# Fitting a helical minibinder to an OmpR family response regulator

The surface this binder covered was a mixture of exposed aromatic rings, open loop backbone and charged side chains. It belonged to a DNA-binding response regulator of the OmpR family from Sphingomonas, and the binder was an 80-residue miniprotein that faced it with its first and third helices. All structures and binding effects described here were computed, not observed in an experiment.

Target sequence: MAHIIVADDDDIWGELVCDALRAAGHTAGALTDSRDALRAIKARRPDLVVLDCSMPELSGVLLLQELRKSPQLFDLPVLMLTGRRNDQDVQLAYFAGCNDYLKKPCDPEEVVYRVQRLLEKFPPAVAPIRRVAPGSFGRRAPGR

Starting binder: NPVGTGEPMTPEDMEEGLRIYQEHRERMIALYGDPNFEAEADRVMAELAAKLSRFNADYVRLAMESMQVLYNAVRAARAQ

Modelled complex:
């Protein structure tokens, strides 16, 4: 079971994706505003983010760039969704460092499949890799 | 001499480039606990540049810039 945030400005489709993810045994929430999504990610780190690259205000590419700069979030798995208006949108997702991409339009079940593949490769961590800093003498304090 | 080519990325190049980048990204993240972090990070950077050298030069530059950002984030996390 993983905790997933879906950031997509289509609230009906986003909720259909979340319903499909919940049916697969995950917890999921949809946000239609990328700034709200970034705040939610920072407030409670999810195990994976599904991110639409063309959201208004703060684009998905810019949000992804913010994640990759963060010492707390740089390893967060991200599935980018792209409208495929041109190869440039896909290229920007690569530049930003997405873990996988999926062309819209797509079915919620295709999103779930790609999410499951990413979670197999990047499983939810009980202790994120960055929780034990080098030189911390190997301590495993609860809640670190 | 610039790294990369003047040719546009094909869909096949984009898929392969993502695969190569993700492999090196995973290696960079895994260096978080490595006592030889700086030397191994330099190796990851050099190998990435070499493997991407057949791709479009702008793609290579942006991929290397993205890996540099990741390196900085991992290094900052190590400093805690």
């Amino acid at each position: 079971m993983a905790h997933i945030i879906v950031a997509d400005d289509d609230d009906i489709w986003g909720e259909l994706v979340c319903d499909a993810l919940r049916a697969a045994g995950h917890t999921a929430g949809a946000l239609t505003d990328s700034r709200d999504a970034l705040r939610a990610i920072k407030a409670r780190r999810p195990d994976l983010v599904v991110l639409d690259c063309s959201m208004p205000e703060l684009s998905g590419v810019l949000l992804l760039q913010e994640l990759r700069k963060s010492p707390q979030l740089f390893d967060l798995p991200v599935l980018m969704l792209t409208g495929r208006r041109n190869d440039q949108d896909v290229q920007l997702a690569y530049f930003a460092g997405c873990n996988d991409y999926l062309k819209k339009p797509c079915d919620p079940e295709e999103v779930v499949y790609r999410v499951q593949r990413l979670l197999e490769k990047f499983p939810p961590a009980v202790a994120p890799i960055r929780r034990v800093a080098p030189g911390s003498f190997g301590r495993r304090a609860p809640g670190r | 001499n610039p790294v990369g080519t003047g040719e546009p990325m094909t869909p096949e190049d984009m898929e392969e480039g993502l695969r190569i980048y993700q492999e090196h990204r995973e290696r960079m993240i895994a260096l978080y606990g490595d006592p030889n972090f700086e030397a191994e990070a330099d190796r990851v950077m050099a190998e990435l540049a070499a493997k991407l050298s057949r791709f479009n030069a702008d793609y290579v530059r942006l991929a290397m810039e993205s890996m540099q950002v990741l390196y900085n984030a991992v290094r900052a996390a190590r400093a805690q």

At the start, the binder's helix 1 ran from the target's Asp87 and Gln91, past Tyr94, toward Phe74 and Lys121. Helix 3 stretched from the target's Phe95 to Lys69, Pro71 and Phe74. Each design was made from the current lead, the best design up to that point, and compared with it.

## The middle of helix 1

The R25I variant showed essentially unchanged predicted binding. The binder's Arg25 had hydrogen-bonded to the backbone of target Phe74, but it also lay against target Arg68, putting like charges together. Isoleucine removed both the repulsion and the hydrogen bond, resting on target Gly97 in a shifted pose. The gain and loss may have cancelled, and the starting design remained the current lead.

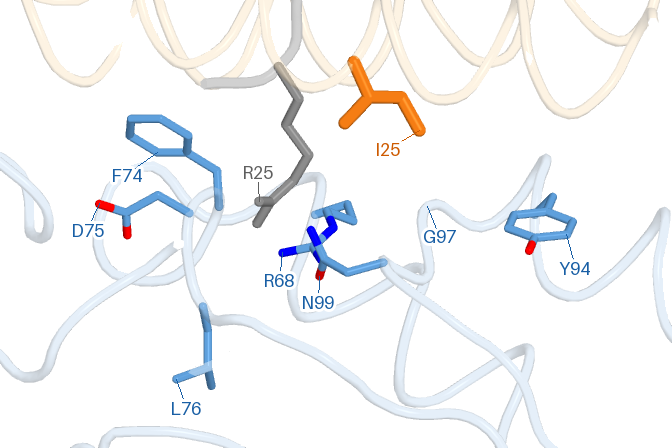
R25I near target Arg68, Phe74 and Gly97, with the old side chain in gray, the new one in orange and target residues in blue. In every panel, a dashed line is a polar contact in that particular model; the text counts only contacts that most of the models share.

After R25Q, the binder was predicted to bind tighter. Glutamine also left target Arg68 for Gly97, but unlike isoleucine it could hydrogen-bond to that glycine's backbone. Binder Leu18 gained contact with target Phe95 in both variants, so the likelier advantage was a neutral side chain that still satisfied a backbone polar group. This design became the current lead.

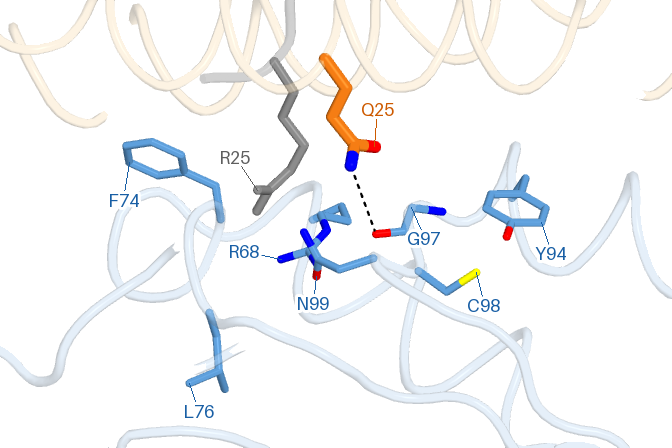
R25Q among target Arg68, Phe74, Gly97 and Cys98.

The E26F variant was built from that lead, and it was modelled as the weaker binder. The binder's Glu26 had formed a salt bridge with target Lys121 while leaning on Phe122. Phenylalanine still met Phe122 but could not pair with the lysine, which suggested that the charge was worth more here than an added ring.

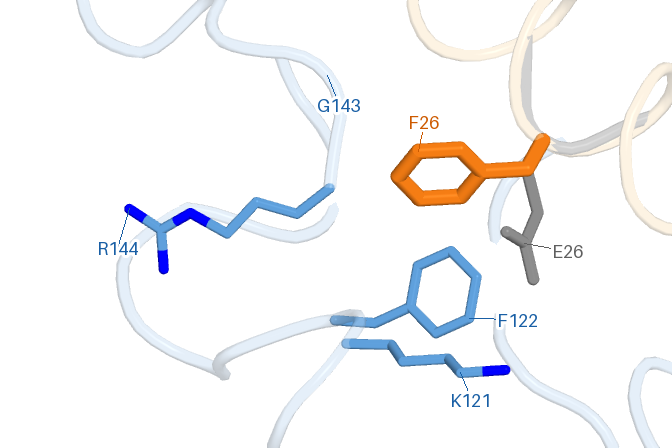
E26F beside target Lys121 and Phe122, with the old binder laid onto the new pose.

The Y21E variant showed poorer computed binding. The binder's Tyr21 had rested against target Phe95, whereas glutamate hardly reached it. Binder Leu18 lost its contact with that ring too, although binder Val69 picked up target Arg68. A short, charged side chain was probably a poor cover for this aromatic patch, and Tyr21 stayed.

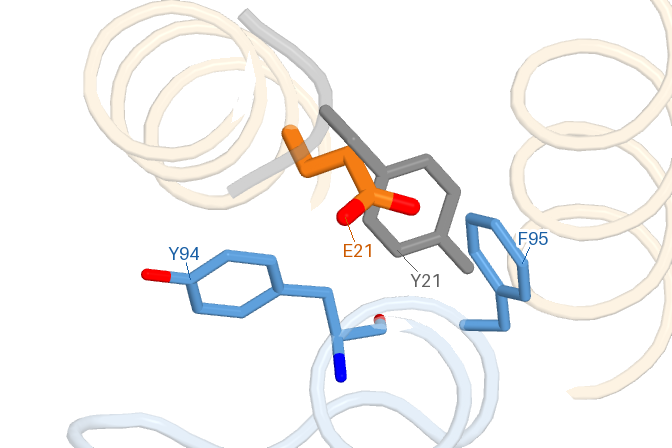
Y21E next to target Tyr94 and Phe95.

## Along the target helix bearing Tyr94 and Phe95

After Y59F, the binder was expected to hold the target more tightly. Position 59, on binder helix 3, touched target Gln91 and Phe95 with either ring, and binder Gln22 gained contact with target Tyr94. Shedding the hydroxyl may have made the ring easier to bury, though the contacts did not settle the reason. Y59F joined R25Q in the current lead.

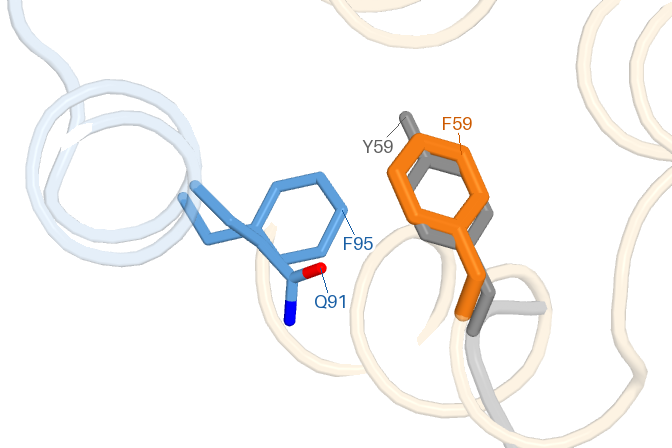
Y59F against target Gln91 and Phe95.

The design combining M14Q and L18V was predicted to be neither stronger nor weaker than the current lead. On helix 1, Met14 had touched target Asp87 and Gln91, and glutamine retained only Asp87. Binder Leu18 had spanned target Val90, Gln91, Tyr94 and Phe95, while the smaller valine reached only Tyr94. The contacts did not explain why this thinner packing was tolerated. Neither change was kept.

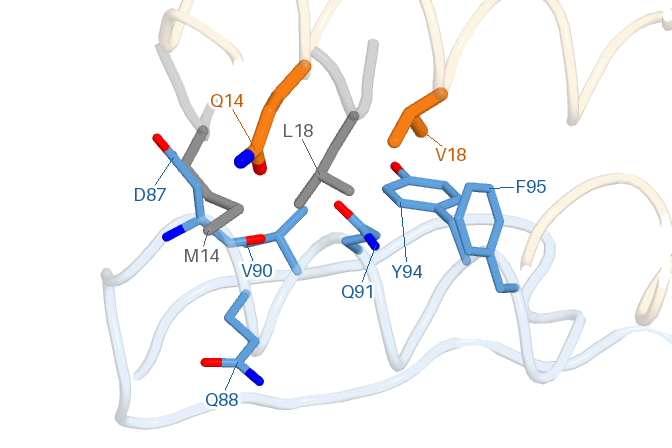
M14Q and L18V facing target Asp87, Gln91, Tyr94 and Phe95.

The variant with Q22M and L62K showed weaker predicted binding. Binder Gln22 had hydrogen-bonded to the backbone of target Asn99, and methionine lay against Tyr94 and Asn99 without that bond. On helix 3, lysine took over from Leu62 against target Phe95, bringing a charge to a hydrophobic contact. Binder Tyr21 also lost touch with target Tyr94. Either change could have been responsible, and both were dropped.

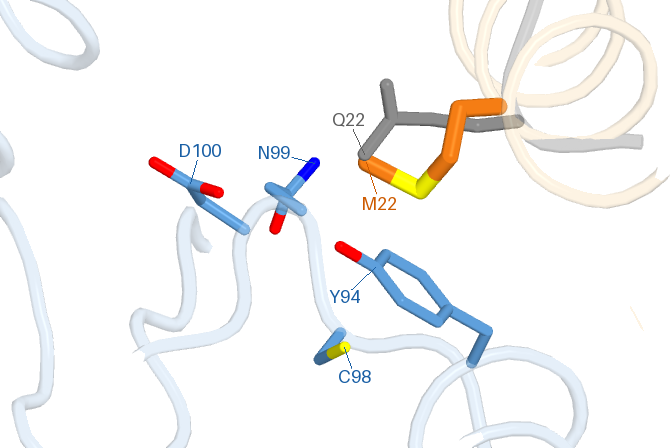
Q22M near target Tyr94, Cys98 and Asn99.

After Y32K and A63L together, the binder was computed to bind tighter. Binder Tyr32 had contacted target Phe74, Gly143 and Arg144, whereas lysine only grazed Phe74. On helix 3, Ala63 had touched target Phe95, and the larger leucine settled against Ala93 and Ala96, whose small side chains left room for bulk.

The pose shifted as well. Binder Met14 traded target Asp87 for Leu92, binder Leu18 left target Val90 and Gln91 and gained Tyr101, and binder Tyr21 reached target Ala96. A snugger hydrophobic fit was a plausible explanation, but neither change was tested alone. Both were carried into the current lead.

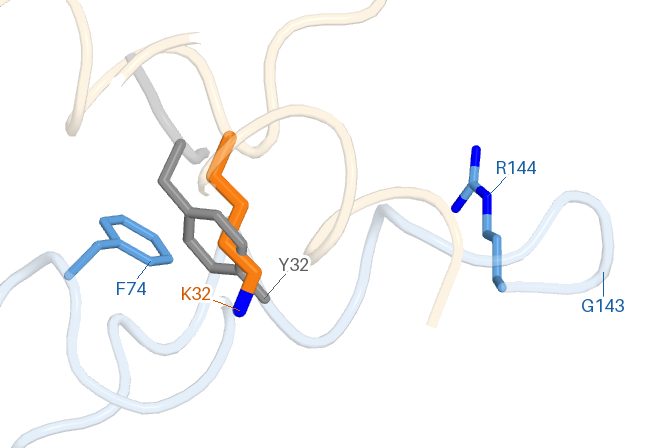
Y32K with target Phe74, Gly143 and Arg144.

## The loop backbone at Gly97 and Cys98

The Q25Y variant was built from this lead, and the prediction made it the weaker binder. Binder Gln25 had hydrogen-bonded to the backbone of target Gly97. Tyrosine instead bonded to the backbone of target Phe74 and lay against Arg68 and Phe122. Binder Glu26 gained packing against target Lys121, but binder Gln22 lost its bond to the target's Cys98 backbone. The new contacts apparently could not replace the grip on that loop.

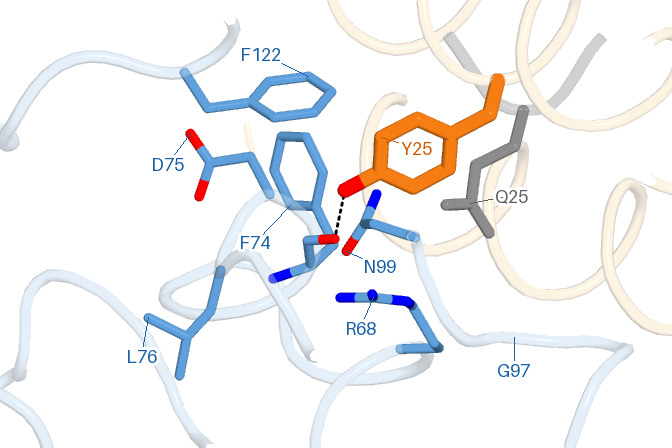
Q25Y among target Arg68, Phe74, Gly97 and Phe122.

The Q25R variant, which restored the starting residue, showed far poorer predicted binding. Arginine gave up target Gly97 for the Phe74 backbone and again sat beside the positive Arg68. The pose moved: binder Leu62 and Ser66 engaged target Phe95, while binder Met14, Tyr21 and Phe59 lost target Leu92, Ala96 and Ala93, respectively. Of the residues tried at position 25, only glutamine bonded to Gly97, which may be why it fared best.

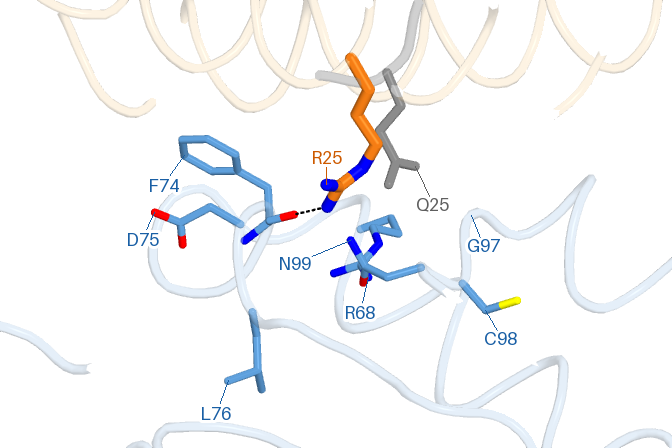
Q25R near target Arg68, Phe74 and Gly97.

After Q22N and N72E, the binder was predicted to bind more loosely. Asparagine at binder position 22 preserved the hydrogen bond to the target's Cys98 backbone, and position 72 on helix 3 had no stable target contact before or after. Yet the same contacts with target Leu92, Ala96 and Ala93 disappeared. The shorter amide may have tugged the binder out of place, though an effect of the added charge could not be excluded. The current lead stood.

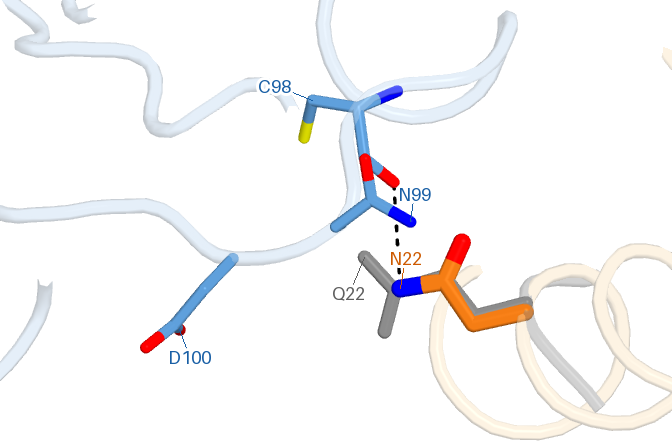
Q22N beside target Cys98, Asn99 and Asp100.

## Packing near target Ala93, Ala96 and Pro71

The design carrying L62M and A77L was modelled as a far weaker binder than the current lead. On helix 3, Leu62 had rested on target Ala93, and Ala77 had fitted against target Pro71 and Phe74. The variant could not be placed reliably on the target, so its contacts were unknown. Crowding at position 77 was a reasonable guess, but the methionine could also have contributed.

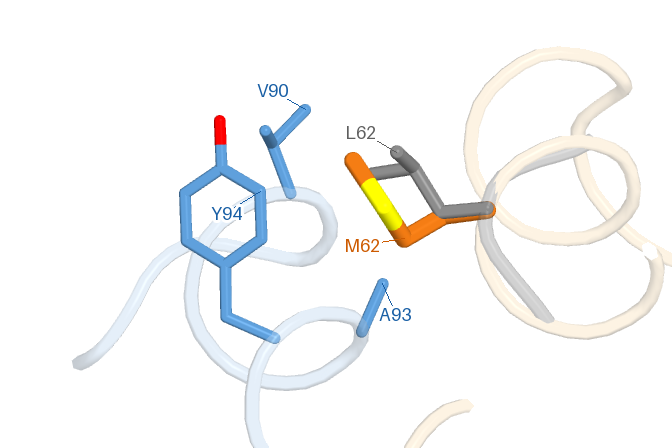
L62M near target Val90, Ala93 and Tyr94, with the variant laid onto the earlier design's pose.

The Y21Q variant showed about the same computed binding. Binder Tyr21 now lay on target Ala96, which glutamine only brushed, while binder Ser66 gained contact with that alanine. The earlier Y21E had added a charge, in a pose where the ring covered target Phe95, and either difference might explain the milder result here. The current lead kept its tyrosine.

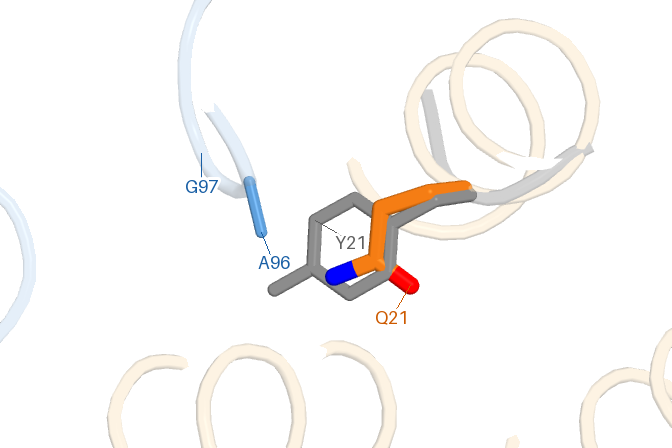
Y21Q beside target Ala96 and Gly97.

## Around the target's Phe74

After Q22I and I29K, the binder was expected to bind far more loosely. Isoleucine at binder position 22 lost the hydrogen bond to target Cys98 and scarcely met the loop. Lysine kept the contacts of binder Ile29 with target Phe74 and Asp75, but brought a positive charge near Arg68. Binder Glu26 also exchanged its salt bridge with target Lys121 for a hydrogen bond to Asn99. Lost bonds and repulsion may both have mattered, and the two changes could not be separated.

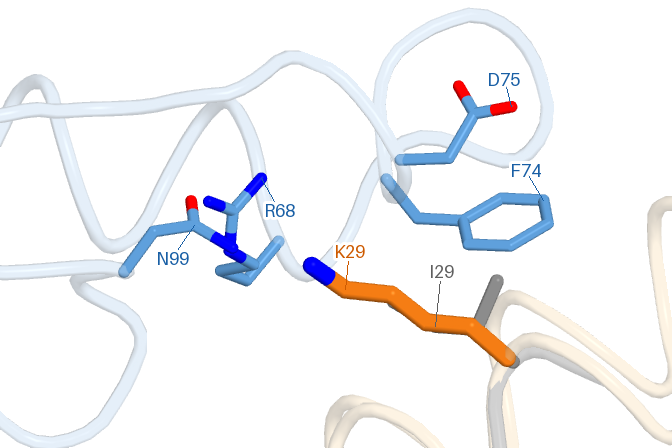
I29K among target Arg68, Phe74 and Asp75.

The V74F variant was built from the same lead, and it was by far the weaker binder in the prediction. The binder's Val74, on helix 3, had touched the target's Phe74, which happened to share its number. The new ring kept that contact, but binder Ile29 lost its own hold on target Phe74. Extra bulk probably disturbed the packing, and a new salt bridge from binder Lys32 to target Asp75 did not make up for it.

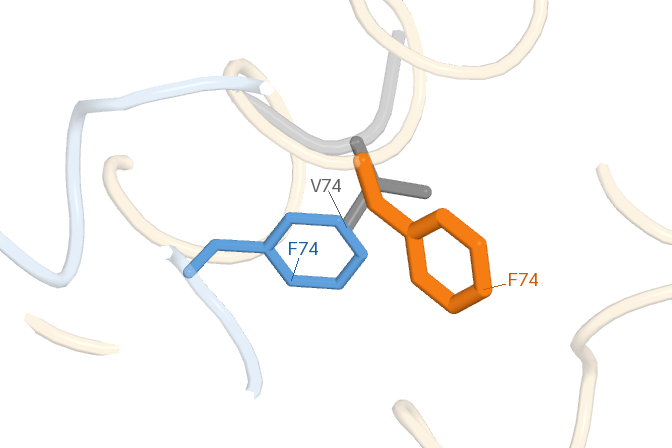
The binder's V74F change against the target's Phe74.

The variant with E26W and K32G showed much poorer modelled binding. Like phenylalanine before it, tryptophan at binder position 26 kept target Phe122 and forfeited the salt bridge to Lys121. Binder Lys32 had only skimmed target Phe74, and glycine made similarly faint contact with target Ile129 in a shifted pose. The missing charge pair was a likely cost, and glycine may also have loosened helix 1.

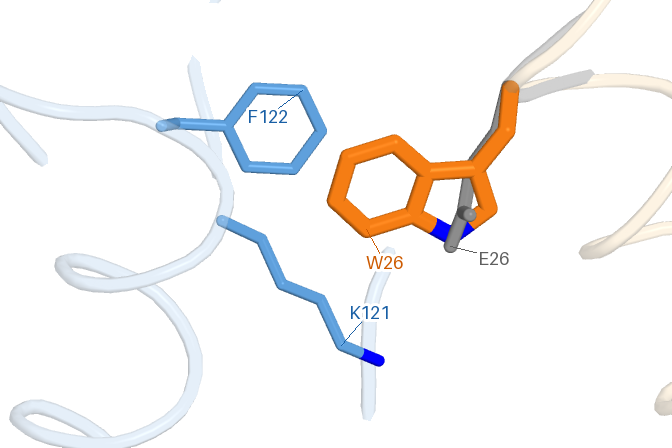
E26W beside target Lys121 and Phe122, with the old binder laid onto the new pose.

After A73L, the binder was predicted to bind far more weakly. Ala73, on binder helix 3, had tucked its methyl group against target Lys69 and Phe74. With leucine, no dependable arrangement of the complex emerged. The helix probably passed too close to the target here to admit a large, branched side chain.

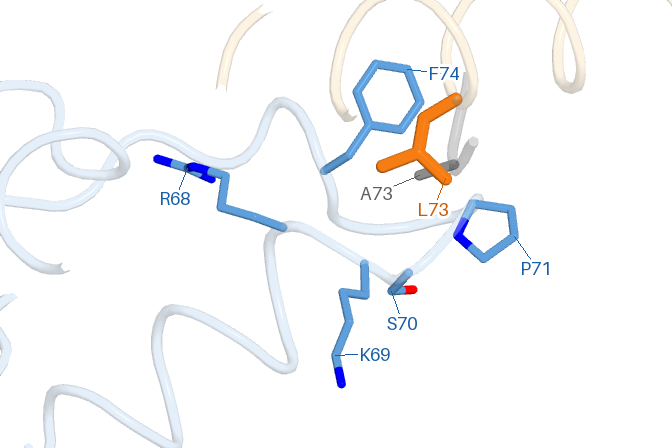
A73L near target Lys69, Pro71 and Phe74.

The I29T variant was built from the current lead and was computed to be about its equal. Binder Ile29 had touched target Phe74 and Asp75. Threonine kept only Phe74, and binder Lys32 moved in against that ring as well. A smaller, uncharged branched residue seemed sufficient, but it offered no predicted gain and was not kept.

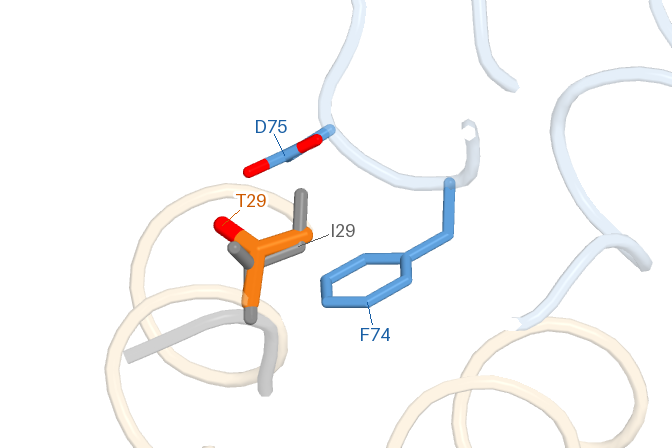
I29T next to target Phe74 and Asp75.

## The interface as a whole

The best design overall carried R25Q, Y32K, Y59F and A63L. It was predicted to bind far better than the start, and its interface was modelled with confidence.

Final binder: NPVGTGEPMTPEDMEEGLRIYQEHQERMIALKGDPNFEAEADRVMAELAAKLSRFNADFVRLLMESMQVLYNAVRAARAQ

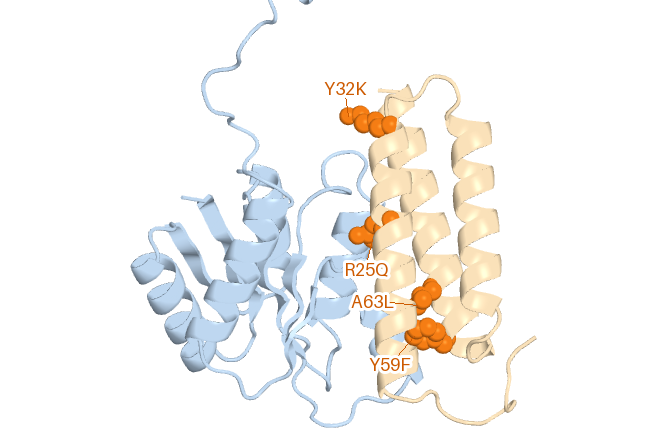
The final complex, with the target in pale blue, the binder in pale orange and the side chains changed by R25Q, Y32K, Y59F and A63L as orange spheres.

On helix 1, the predictions favored polar side chains with specific partners: glutamines at binder positions 22 and 25 for the backbone of target Cys98 and Gly97, and glutamate at 26 for target Lys121. The evidence was clearest for 25 and 26, since 22 was never changed alone. Binder positions 14, 18, 21 and 29 tolerated some smaller or more polar neutral residues, though 14 and 18 were tested only in the earlier pose.

On helix 3, they favored hydrophobic residues sized to the available space. Binder Phe59, Leu62 and Leu63 covered the patch formed by target Ala93 and Ala96. Around the target's Phe74 and Pro71, the favored arrangement was binder Leu70 followed by the compact Ala73, Val74, Ala76 and Ala77.

The predictions argued against positive charge near target Arg68, negative charge at binder position 21 when it faced target Phe95, and aromatic rings in place of the polar residues at binder positions 25 and 26. They also disfavored extra bulk at binder positions 73 and 74, and possibly 77, where the target's Phe74 appeared to need small neighbors.